The target is an HU family DNA-binding protein from Dysgonomonas.

Target sequence: MMDESKLCDNIRNSLKAKGIDLSERDISNLYASTMSNMYTILDEGKTIDISDFGSFWRKKTEPASVTFFKPIERLLERINTRKK

Starting binder sequence: SDDDEDEAEEALENMEDALKNFKKLKNSGAPIKETLKANRKAQFNGAVVFANIMELAKKGRVSKRVRKIAKKYRKALDDLDDEAEDYLEELES

The predicted pose of the binder on its target:
């Protein structure tokens, strides 16, 4: 079970390493706002492309929409099969 | 560190549990809203696993344990993709 507070802790620590020290409340609000915005974009039928990471999109059918994620295959493939 | 590998493994377990729940709801004919929510949770948990694997790879952490996590992740990712496509076809029919 993935815990949102663990994700928030990771974000907070990453920003702190860059000299940006946000409170737990500020990080939680940032996370919630980010997820809400991603949701809104997907609900509009748009794709979210995250450079060097992957893509989220939805395919709509009546009455619903199904969410998909695809990581950058090149990186995953290299880690999994190590070298050639 | 060992903590980073533990974190990646925990994330993988969360993805696999979410995938299992999505499959259960889909195959049992659960309400569309609940099944879509379960799919979304599995997809986002999967992205978290990939983020953890990328972090380990960026630090040069390609231990036998990391390779095993990545291999299990690939299997879960492919399964989730197939199940989500299957559900889409079910809804279209």
């Amino acid at each position: 079970m993935m815990d949102e507070s663990k994700l928030c802790d990771n974000i907070r620590n990453s920003l702190k390493a860059k000299g940006i020290d946000l409170s737990e409340r500020d990080i939680s609000n940032l996370y919630a706002s980010t997820m809400s915005n991603m949701y809104t974009i997907l609900d509009e039928g748009k794709t979210i492309d995250i450079s060097d990471f992957g893509s989220f999109w939805r395919k709509k059918t009546e009455p619903a929409s199904v969410t998909f994620f695809k990581p950058i295959e090149r990186l995953l493939e290299r880690i999994n099969t190590r070298k050639k | 560190s060992d903590d980073d590998e533990d974190e990646a493994e925990e994330a993988l377990e969360n993805m696999e549990d979410a995938l299992k729940n999505f499959k259960k709801l889909k195959n049992s004919g659960a309400p569309i809203k609940e099944t879509l929510k379960a799919n979304r949770k599995a997809q986002f948990n999967g992205a978290v696993v990939f983020a953890n694997i990328m972090e380990l790879a960026k630090k040069g952490r390609v231990s036998k344990r990391v390779r095993k996590i990545a291999k299990k992740y690939r299997k879960a990712l492919d399964d989730l993709d197939d199940e989500a496509e299957d559900y889409l076809e079910e809804l279209e029919s």

All structures and binding effects here are computed rather than measured, so they may be mistaken.

Q: What happens when the binder takes Ile53Tyr in helix 2, with Leu77Phe and Leu91Val in helix 3?

A: The mutant scores below the starting design, which remains the running best. The original side chains rest against target Ile79, Pro71 and Thr61, respectively. Two grow and one shrinks, possibly spoiling the fit, but the mutant cannot be placed reliably.

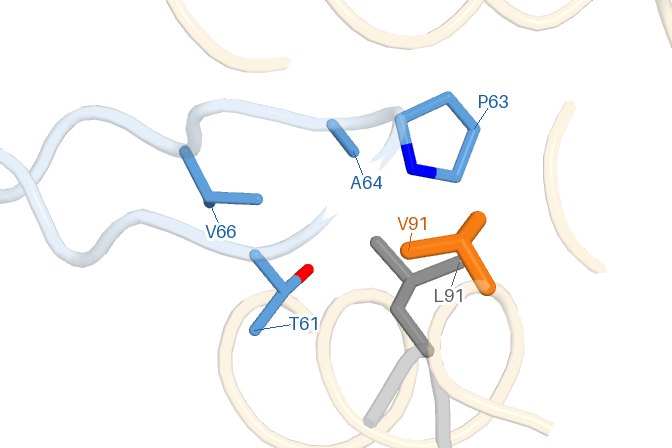
Binder Leu91Val is shown near target Thr61 and Val66, with the old side chain gray, the new one orange and target residues blue. In every panel, a dashed line is a polar contact in that particular model; a bond that most other predictions lack is treated as absent in the text.

Q: How does Arg40Tyr in helix 2 fare with Ala84Leu and Glu85Met in helix 3?

A: The combination is predicted to destabilize the complex. Binder Arg40 lies against target Tyr39, near the like-charged Arg58, while Ala84 and Glu85 touch target Phe68. Any relief of repulsion seems outweighed, though the new contacts are uncertain.

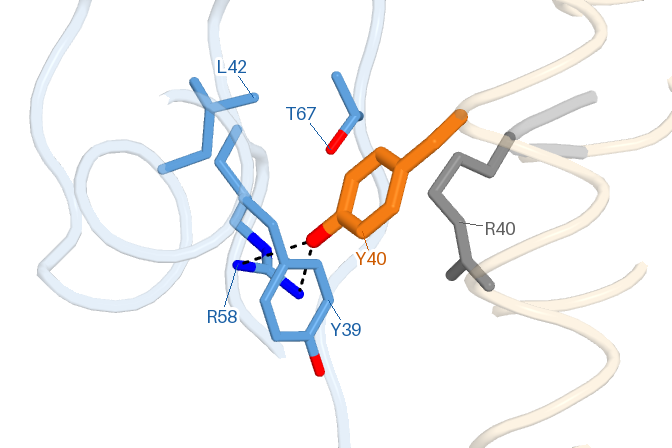
Binder Arg40Tyr appears with target Tyr39, Leu42, Arg58 and Thr67.

Q: What about Glu10Leu in helix 1, with Lys71Arg and Arg74Leu in helix 3?

A: This scores below the running best. No dependable structure emerges, but leucines cannot keep the salt bridges from binder Glu10 to target Lys6 and from binder Arg74 to target Glu73, a plausible cost.

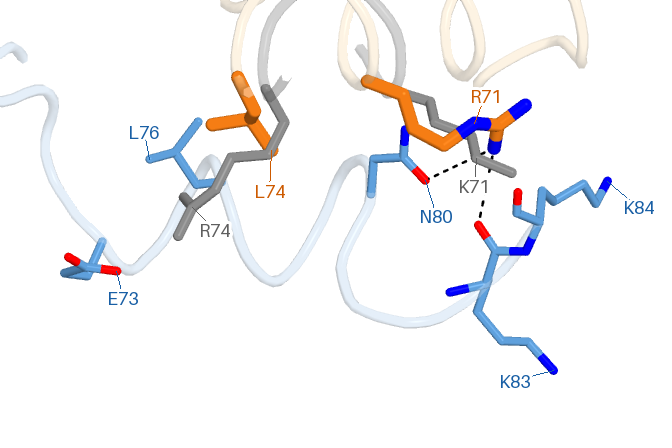
Binder Arg74Leu and Lys71Arg appear with target Glu73, Leu76 and Asn80.

Q: What follows from Glu10Ala and Ala11Lys in helix 1, plus Phe44His in helix 2?

A: The mutant scores below the running best, and its placement is unclear. Binder Phe44 nestles among target Met35, Met38 and Phe56, a greasy patch that probably suits polar histidine less. Alanine also forfeits the bridge to target Lys6.

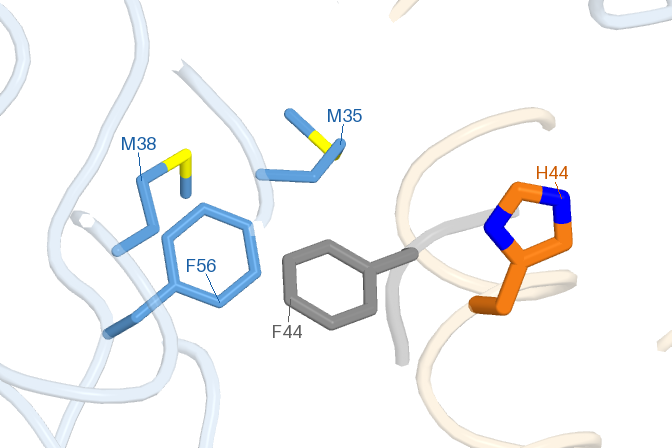
Binder Phe44His is drawn with target Met35, Met38 and Phe56.

Q: What do Glu7Trp in helix 1 and Asn52Trp in helix 2 do?

A: They score about level with the running best and are not kept. Binder Trp7 touches target Lys6, as glutamate does, and Trp52 adds a contact with target Asn10. Extra contact alone need not help.

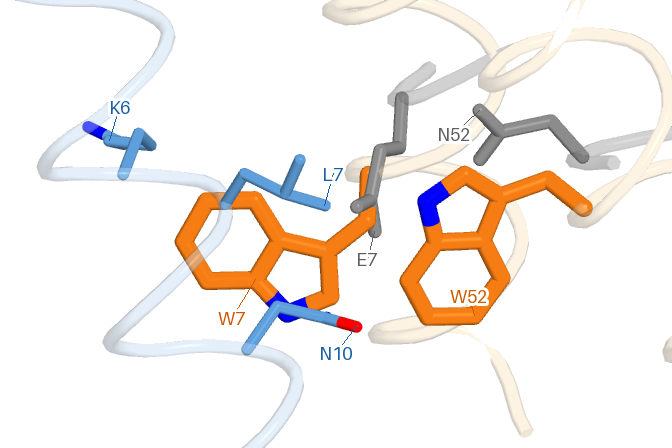
Binder Glu7Trp and Asn52Trp appear with target Lys6, Leu7 and Asn10.

Q: How do Phe50Met and Ala51Tyr in helix 2 fare with Leu91Phe in helix 3?

A: They are predicted to stabilize the complex, and all three carry forward. Flexible Met50 keeps target Phe53, Pro71 and Leu76 while trading Leu75 for Phe69. The larger Phe91 reaches beyond target Thr61 to Pro63 and Ala64, whereas Tyr51 only grazes target Phe53. Better packing may outweigh contacts lost by binder Leu36 and Asn39, but no single change can be credited.

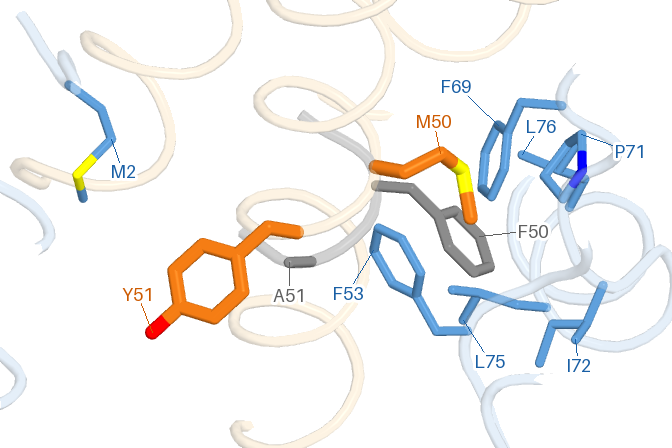
Binder Phe50Met and Ala51Tyr appear with target Phe53, Phe69, Pro71 and Leu76.

Q: What if helix 2 takes Asn39Thr, Tyr51Ala and Met54Tyr?

A: The mutant scores far below the running best, with no trustworthy arrangement. Binder Asn39 and Tyr51 hardly meet the target, but Met54 presses against target Phe53 and Leu75, where a rigid ring may fit poorly.

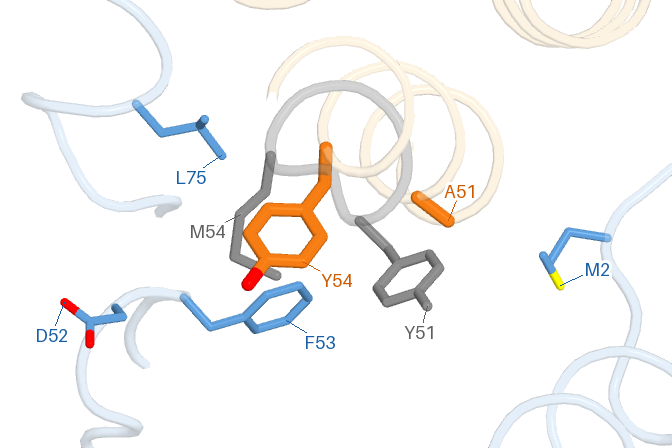
Binder Met54Tyr and Tyr51Ala are drawn with target Phe53 and Leu75.

Q: And if helix 3 takes Arg74Leu, Asp81Trp and Glu85Gln?

A: These are predicted to destabilize the complex greatly. Although the new geometry is unresolved, they remove the charges paired with target Glu73 and Lys59, and tryptophan might crowd target Phe68.

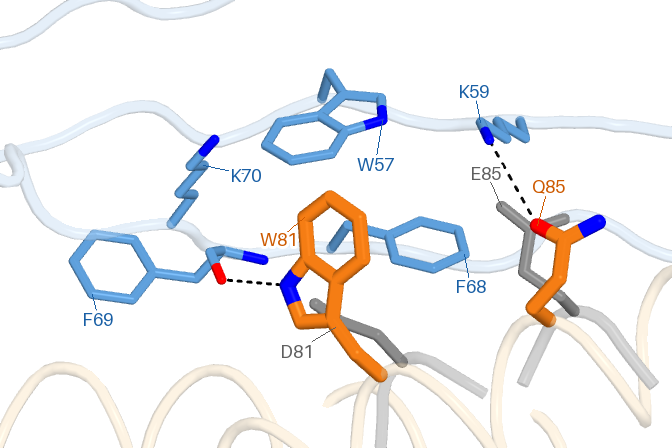
Binder Asp81Trp and Glu85Gln appear with target Lys59, Phe68 and Lys70.

Q: Where does Met15Phe in helix 1 land when joined by Tyr73Leu and Arg74His in helix 3?

A: It scores below the running best. Binder Met15 has no lasting target contact, Tyr73 touches target Pro71, and Arg74 pairs with target Glu73. Short, mostly neutral histidine probably cannot sustain that pairing, though no reliable structure confirms this.

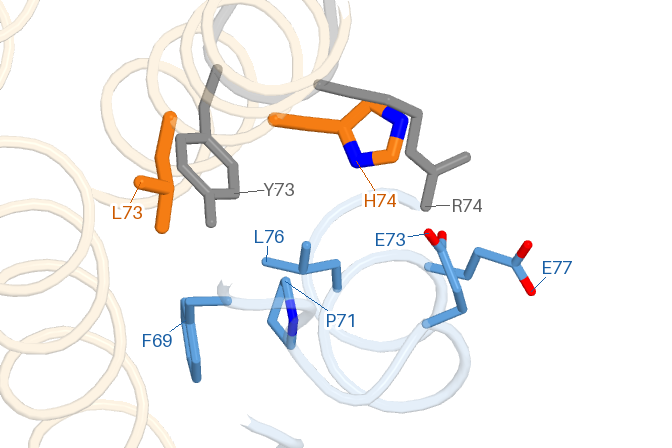
Binder Arg74His and Tyr73Leu appear with target Pro71, Glu73 and Leu76.

Q: What comes of Met54Trp in helix 2 and Arg67Met in helix 3?

A: The pair scores far below the running best, its position on the target uncertain. Tryptophan may be too bulky beside target Phe53 and Leu75, and methionine cannot replace arginine's hydrogen bond to the backbone of target Ile79.

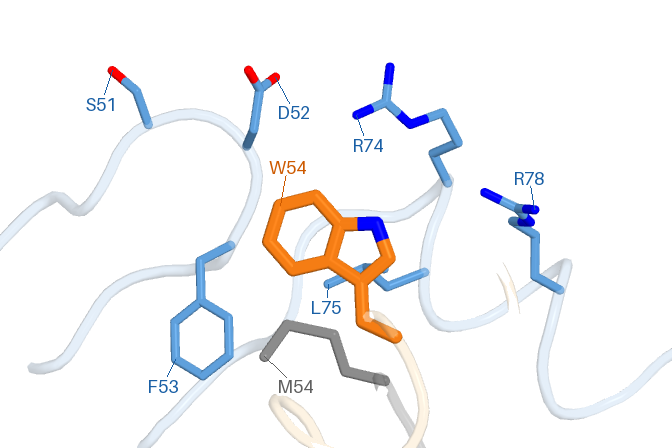
Binder Met54Trp is drawn with target Asp52, Phe53 and Leu75.

Q: How do Arg67Lys, Tyr73Leu and Phe91Leu, all in helix 3, compare?

A: They are predicted to destabilize the complex sharply. The outgoing residues meet target Ile79, Pro71 and the stretch from Thr61 to Ala64, respectively. Smaller replacements may loosen these contacts, but their placement is unknown.

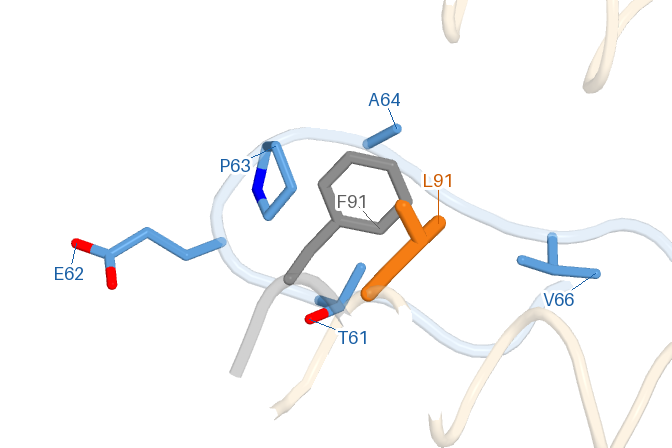
Binder Phe91Leu appears with target Thr61, Pro63 and Ala64.

Q: What about Phe44Ile in helix 2, Leu77Phe in helix 3 and Glu92Ala in the tail?

A: This mutant scores far below the running best and has no convincing bound structure. Beforehand, binder Phe44 merely brushes target Tyr31, while Leu77 and Glu92 touch target Pro71 and Thr61. These contacts do not explain so large a drop.

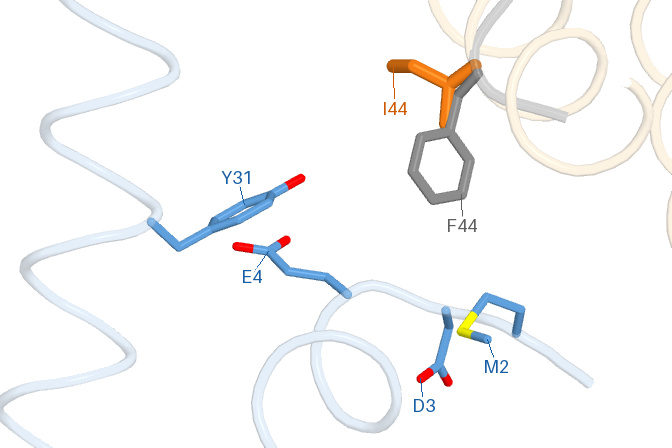
Binder Phe44Ile is laid onto the earlier design's pose, with target Glu4 and Tyr31.

Q: What do Asn45Asp and Asn52Trp in helix 2 do alongside Asp81Glu in helix 3?

A: They score far above the running best, and all are kept. Binder Asp81 touches target Phe68, whereas Glu81, one carbon longer, forms a salt bridge with target Lys70. Trp52 meets target Asn10, and position 45 still lacks a steady partner. The bridge is a plausible cause, since Asn52Trp earlier appears in a neutral mutant, but its effect is not isolated.

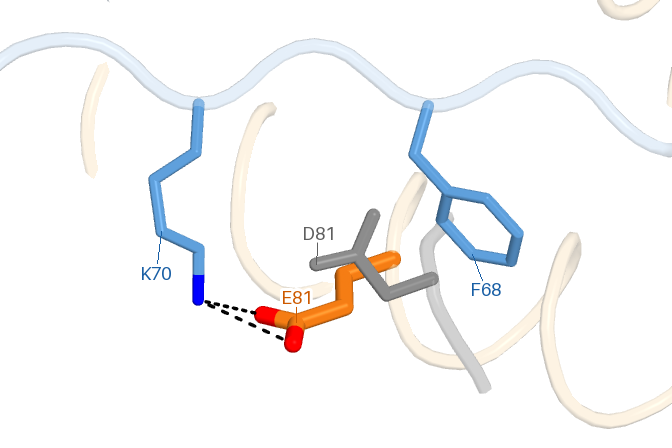
Binder Asp81Glu is drawn with target Phe68 and Lys70.

Q: What is the effect of Val48Arg in helix 2 and Glu92Arg in the tail?

A: They are predicted to stabilize the complex, giving a new running best. Where Val48 has no steady partner, the long, positive Arg48 forms a salt bridge with target Glu4 and a hydrogen bond with target Tyr31. Arg92 settles against target Thr61, and Trp52 gains target Lys6 and Leu7. Any of these may contribute.

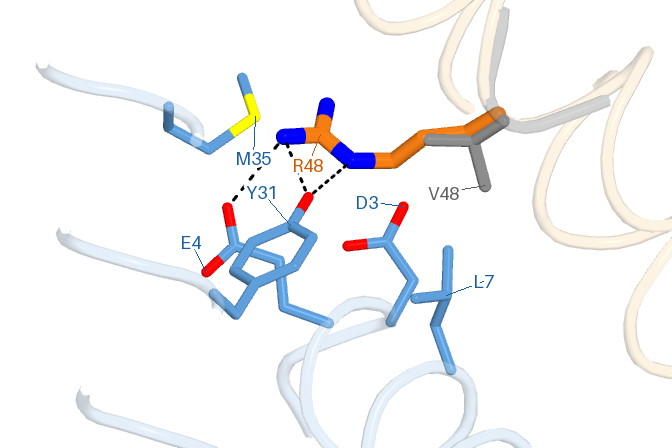
Binder Val48Arg appears with target Glu4, Leu7 and Tyr31.

Q: How do Arg40Met and Gln43Leu in helix 2 fare?

A: They score far below the running best. Met40 touches target Tyr39, Leu42 and Thr67, and Leu43 lies along target Thr67 to Phe69. However, leucine cannot make glutamine's hydrogen bonds to the backbone of target Thr67 and Phe69. Covering a strand's polar groups without pairing them is probably costly.

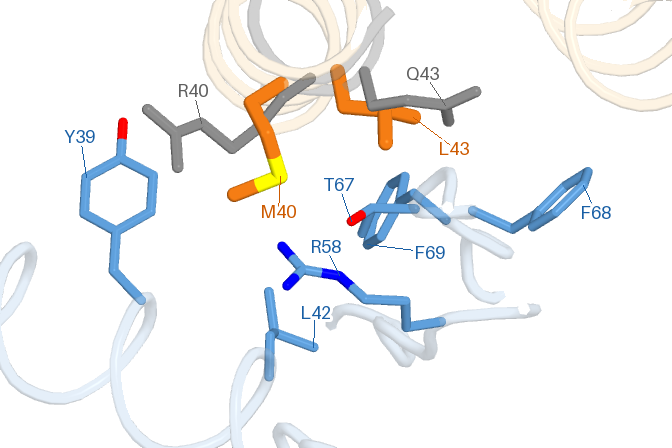
Binder Gln43Leu and Arg40Met appear with target Tyr39, Thr67 and Phe69.

Q: What follows from Arg74Met and Leu88Met in helix 3, with Arg92Glu in the tail?

A: The set is predicted to destabilize the complex. Met88 keeps leucine's partners, while Glu92 only skims target Thr61. Met74 retains target Leu76 but loses the bridge to Glu73, suggesting that charge matters here.

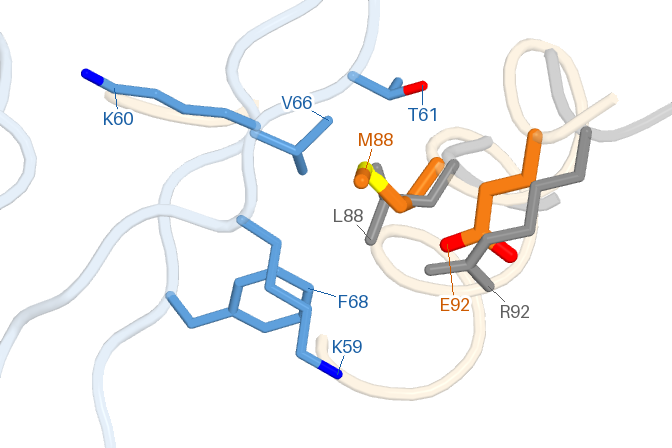
Binder Leu88Met and Arg92Glu are drawn with target Lys59, Thr61 and Val66.

Q: What happens with Glu7Trp in helix 1 and Leu36Glu in helix 2?

A: The mutant scores above the running best and replaces it. Position 7 still touches target Lys6. Glu36 exchanges leucine's packing against target Ala64 and Val66 for a hydrogen bond to the Ser65 backbone, while binder Arg40 gains bonds to target Asp43 and Thr67. This polar pairing may explain the gain.

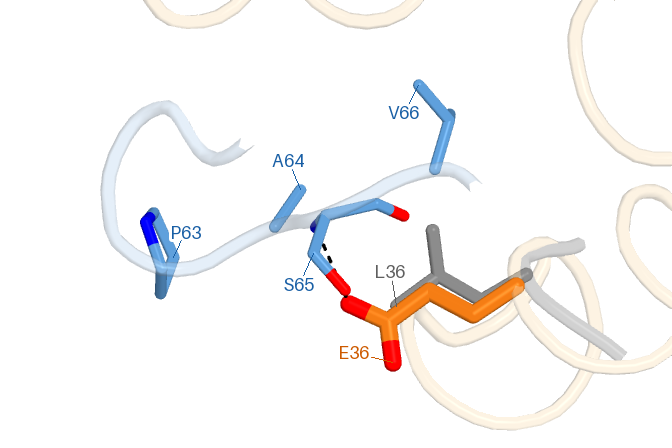
Binder Leu36Glu appears with target Ala64, Ser65 and Val66.

Q: How do Arg40Gln and Phe44Leu in helix 2 fare with Glu85Val in helix 3?

A: They score below the running best. Gln40 hydrogen-bonds to target Arg58 but gives up Asp43 and Thr67. The smaller Leu44 loses target Met38 and Leu42. Val85 cannot pair with target Lys59, and binder Glu81 loses its bridge too. These losses probably outweigh the new bond.

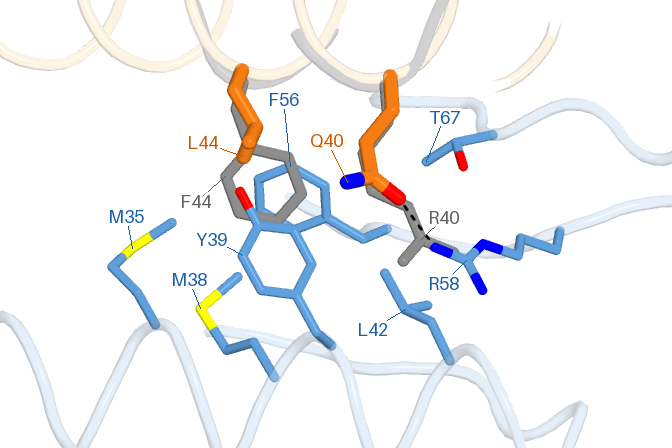
Binder Phe44Leu and Arg40Gln appear with target Met38, Tyr39, Leu42 and Arg58.

The best design overall scores far above the start. It carries Glu7Trp, Leu36Glu, Asn45Asp, Val48Arg, Phe50Met, Ala51Tyr, Asn52Trp, Asp81Glu, Leu91Phe and Glu92Arg.

Final binder sequence: SDDDEDWAEEALENMEDALKNFKKLKNSGAPIKETEKANRKAQFDGARVMYWIMELAKKGRVSKRVRKIAKKYRKALDDLEDEAEDYLEEFRS

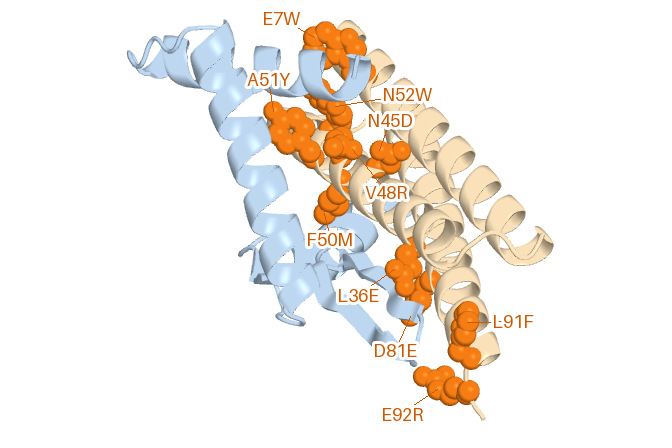
The final complex shows the target in pale blue, the binder in pale orange and side chains differing from the start as orange spheres.

For this target, the predictions favor a hydrophobic center surrounded by matched polar groups. In the center, binder Phe44 covers the patch around target Met35, Met38 and Phe56, while small Ala47 and flexible Met50 and Met54 gather around target Phe53. Farther out, binder Tyr51 and Trp52 lie by target Leu7 and Asn10, and Leu88 and Phe91 cover the strands around target Thr61.

They also favor hydrogen-bonding side chains at binder positions 36, 39 and 43, facing the target backbone from Ser65 to Phe69. Long charged residues complete the interface: binder Arg40, Arg48 and Arg74 pair with target Asp43, Glu4 and Glu73, and binder Glu10, Glu81 and Glu85 with target Lys6, Lys70 and Lys59.

Because every mutant combines changes, each preference is an inference. With that caution, the predictions argue against replacing Gln43 or the salt-bridging residues with nonpolar ones, shrinking Phe44, or putting aromatic rings at binder positions 54 and 77.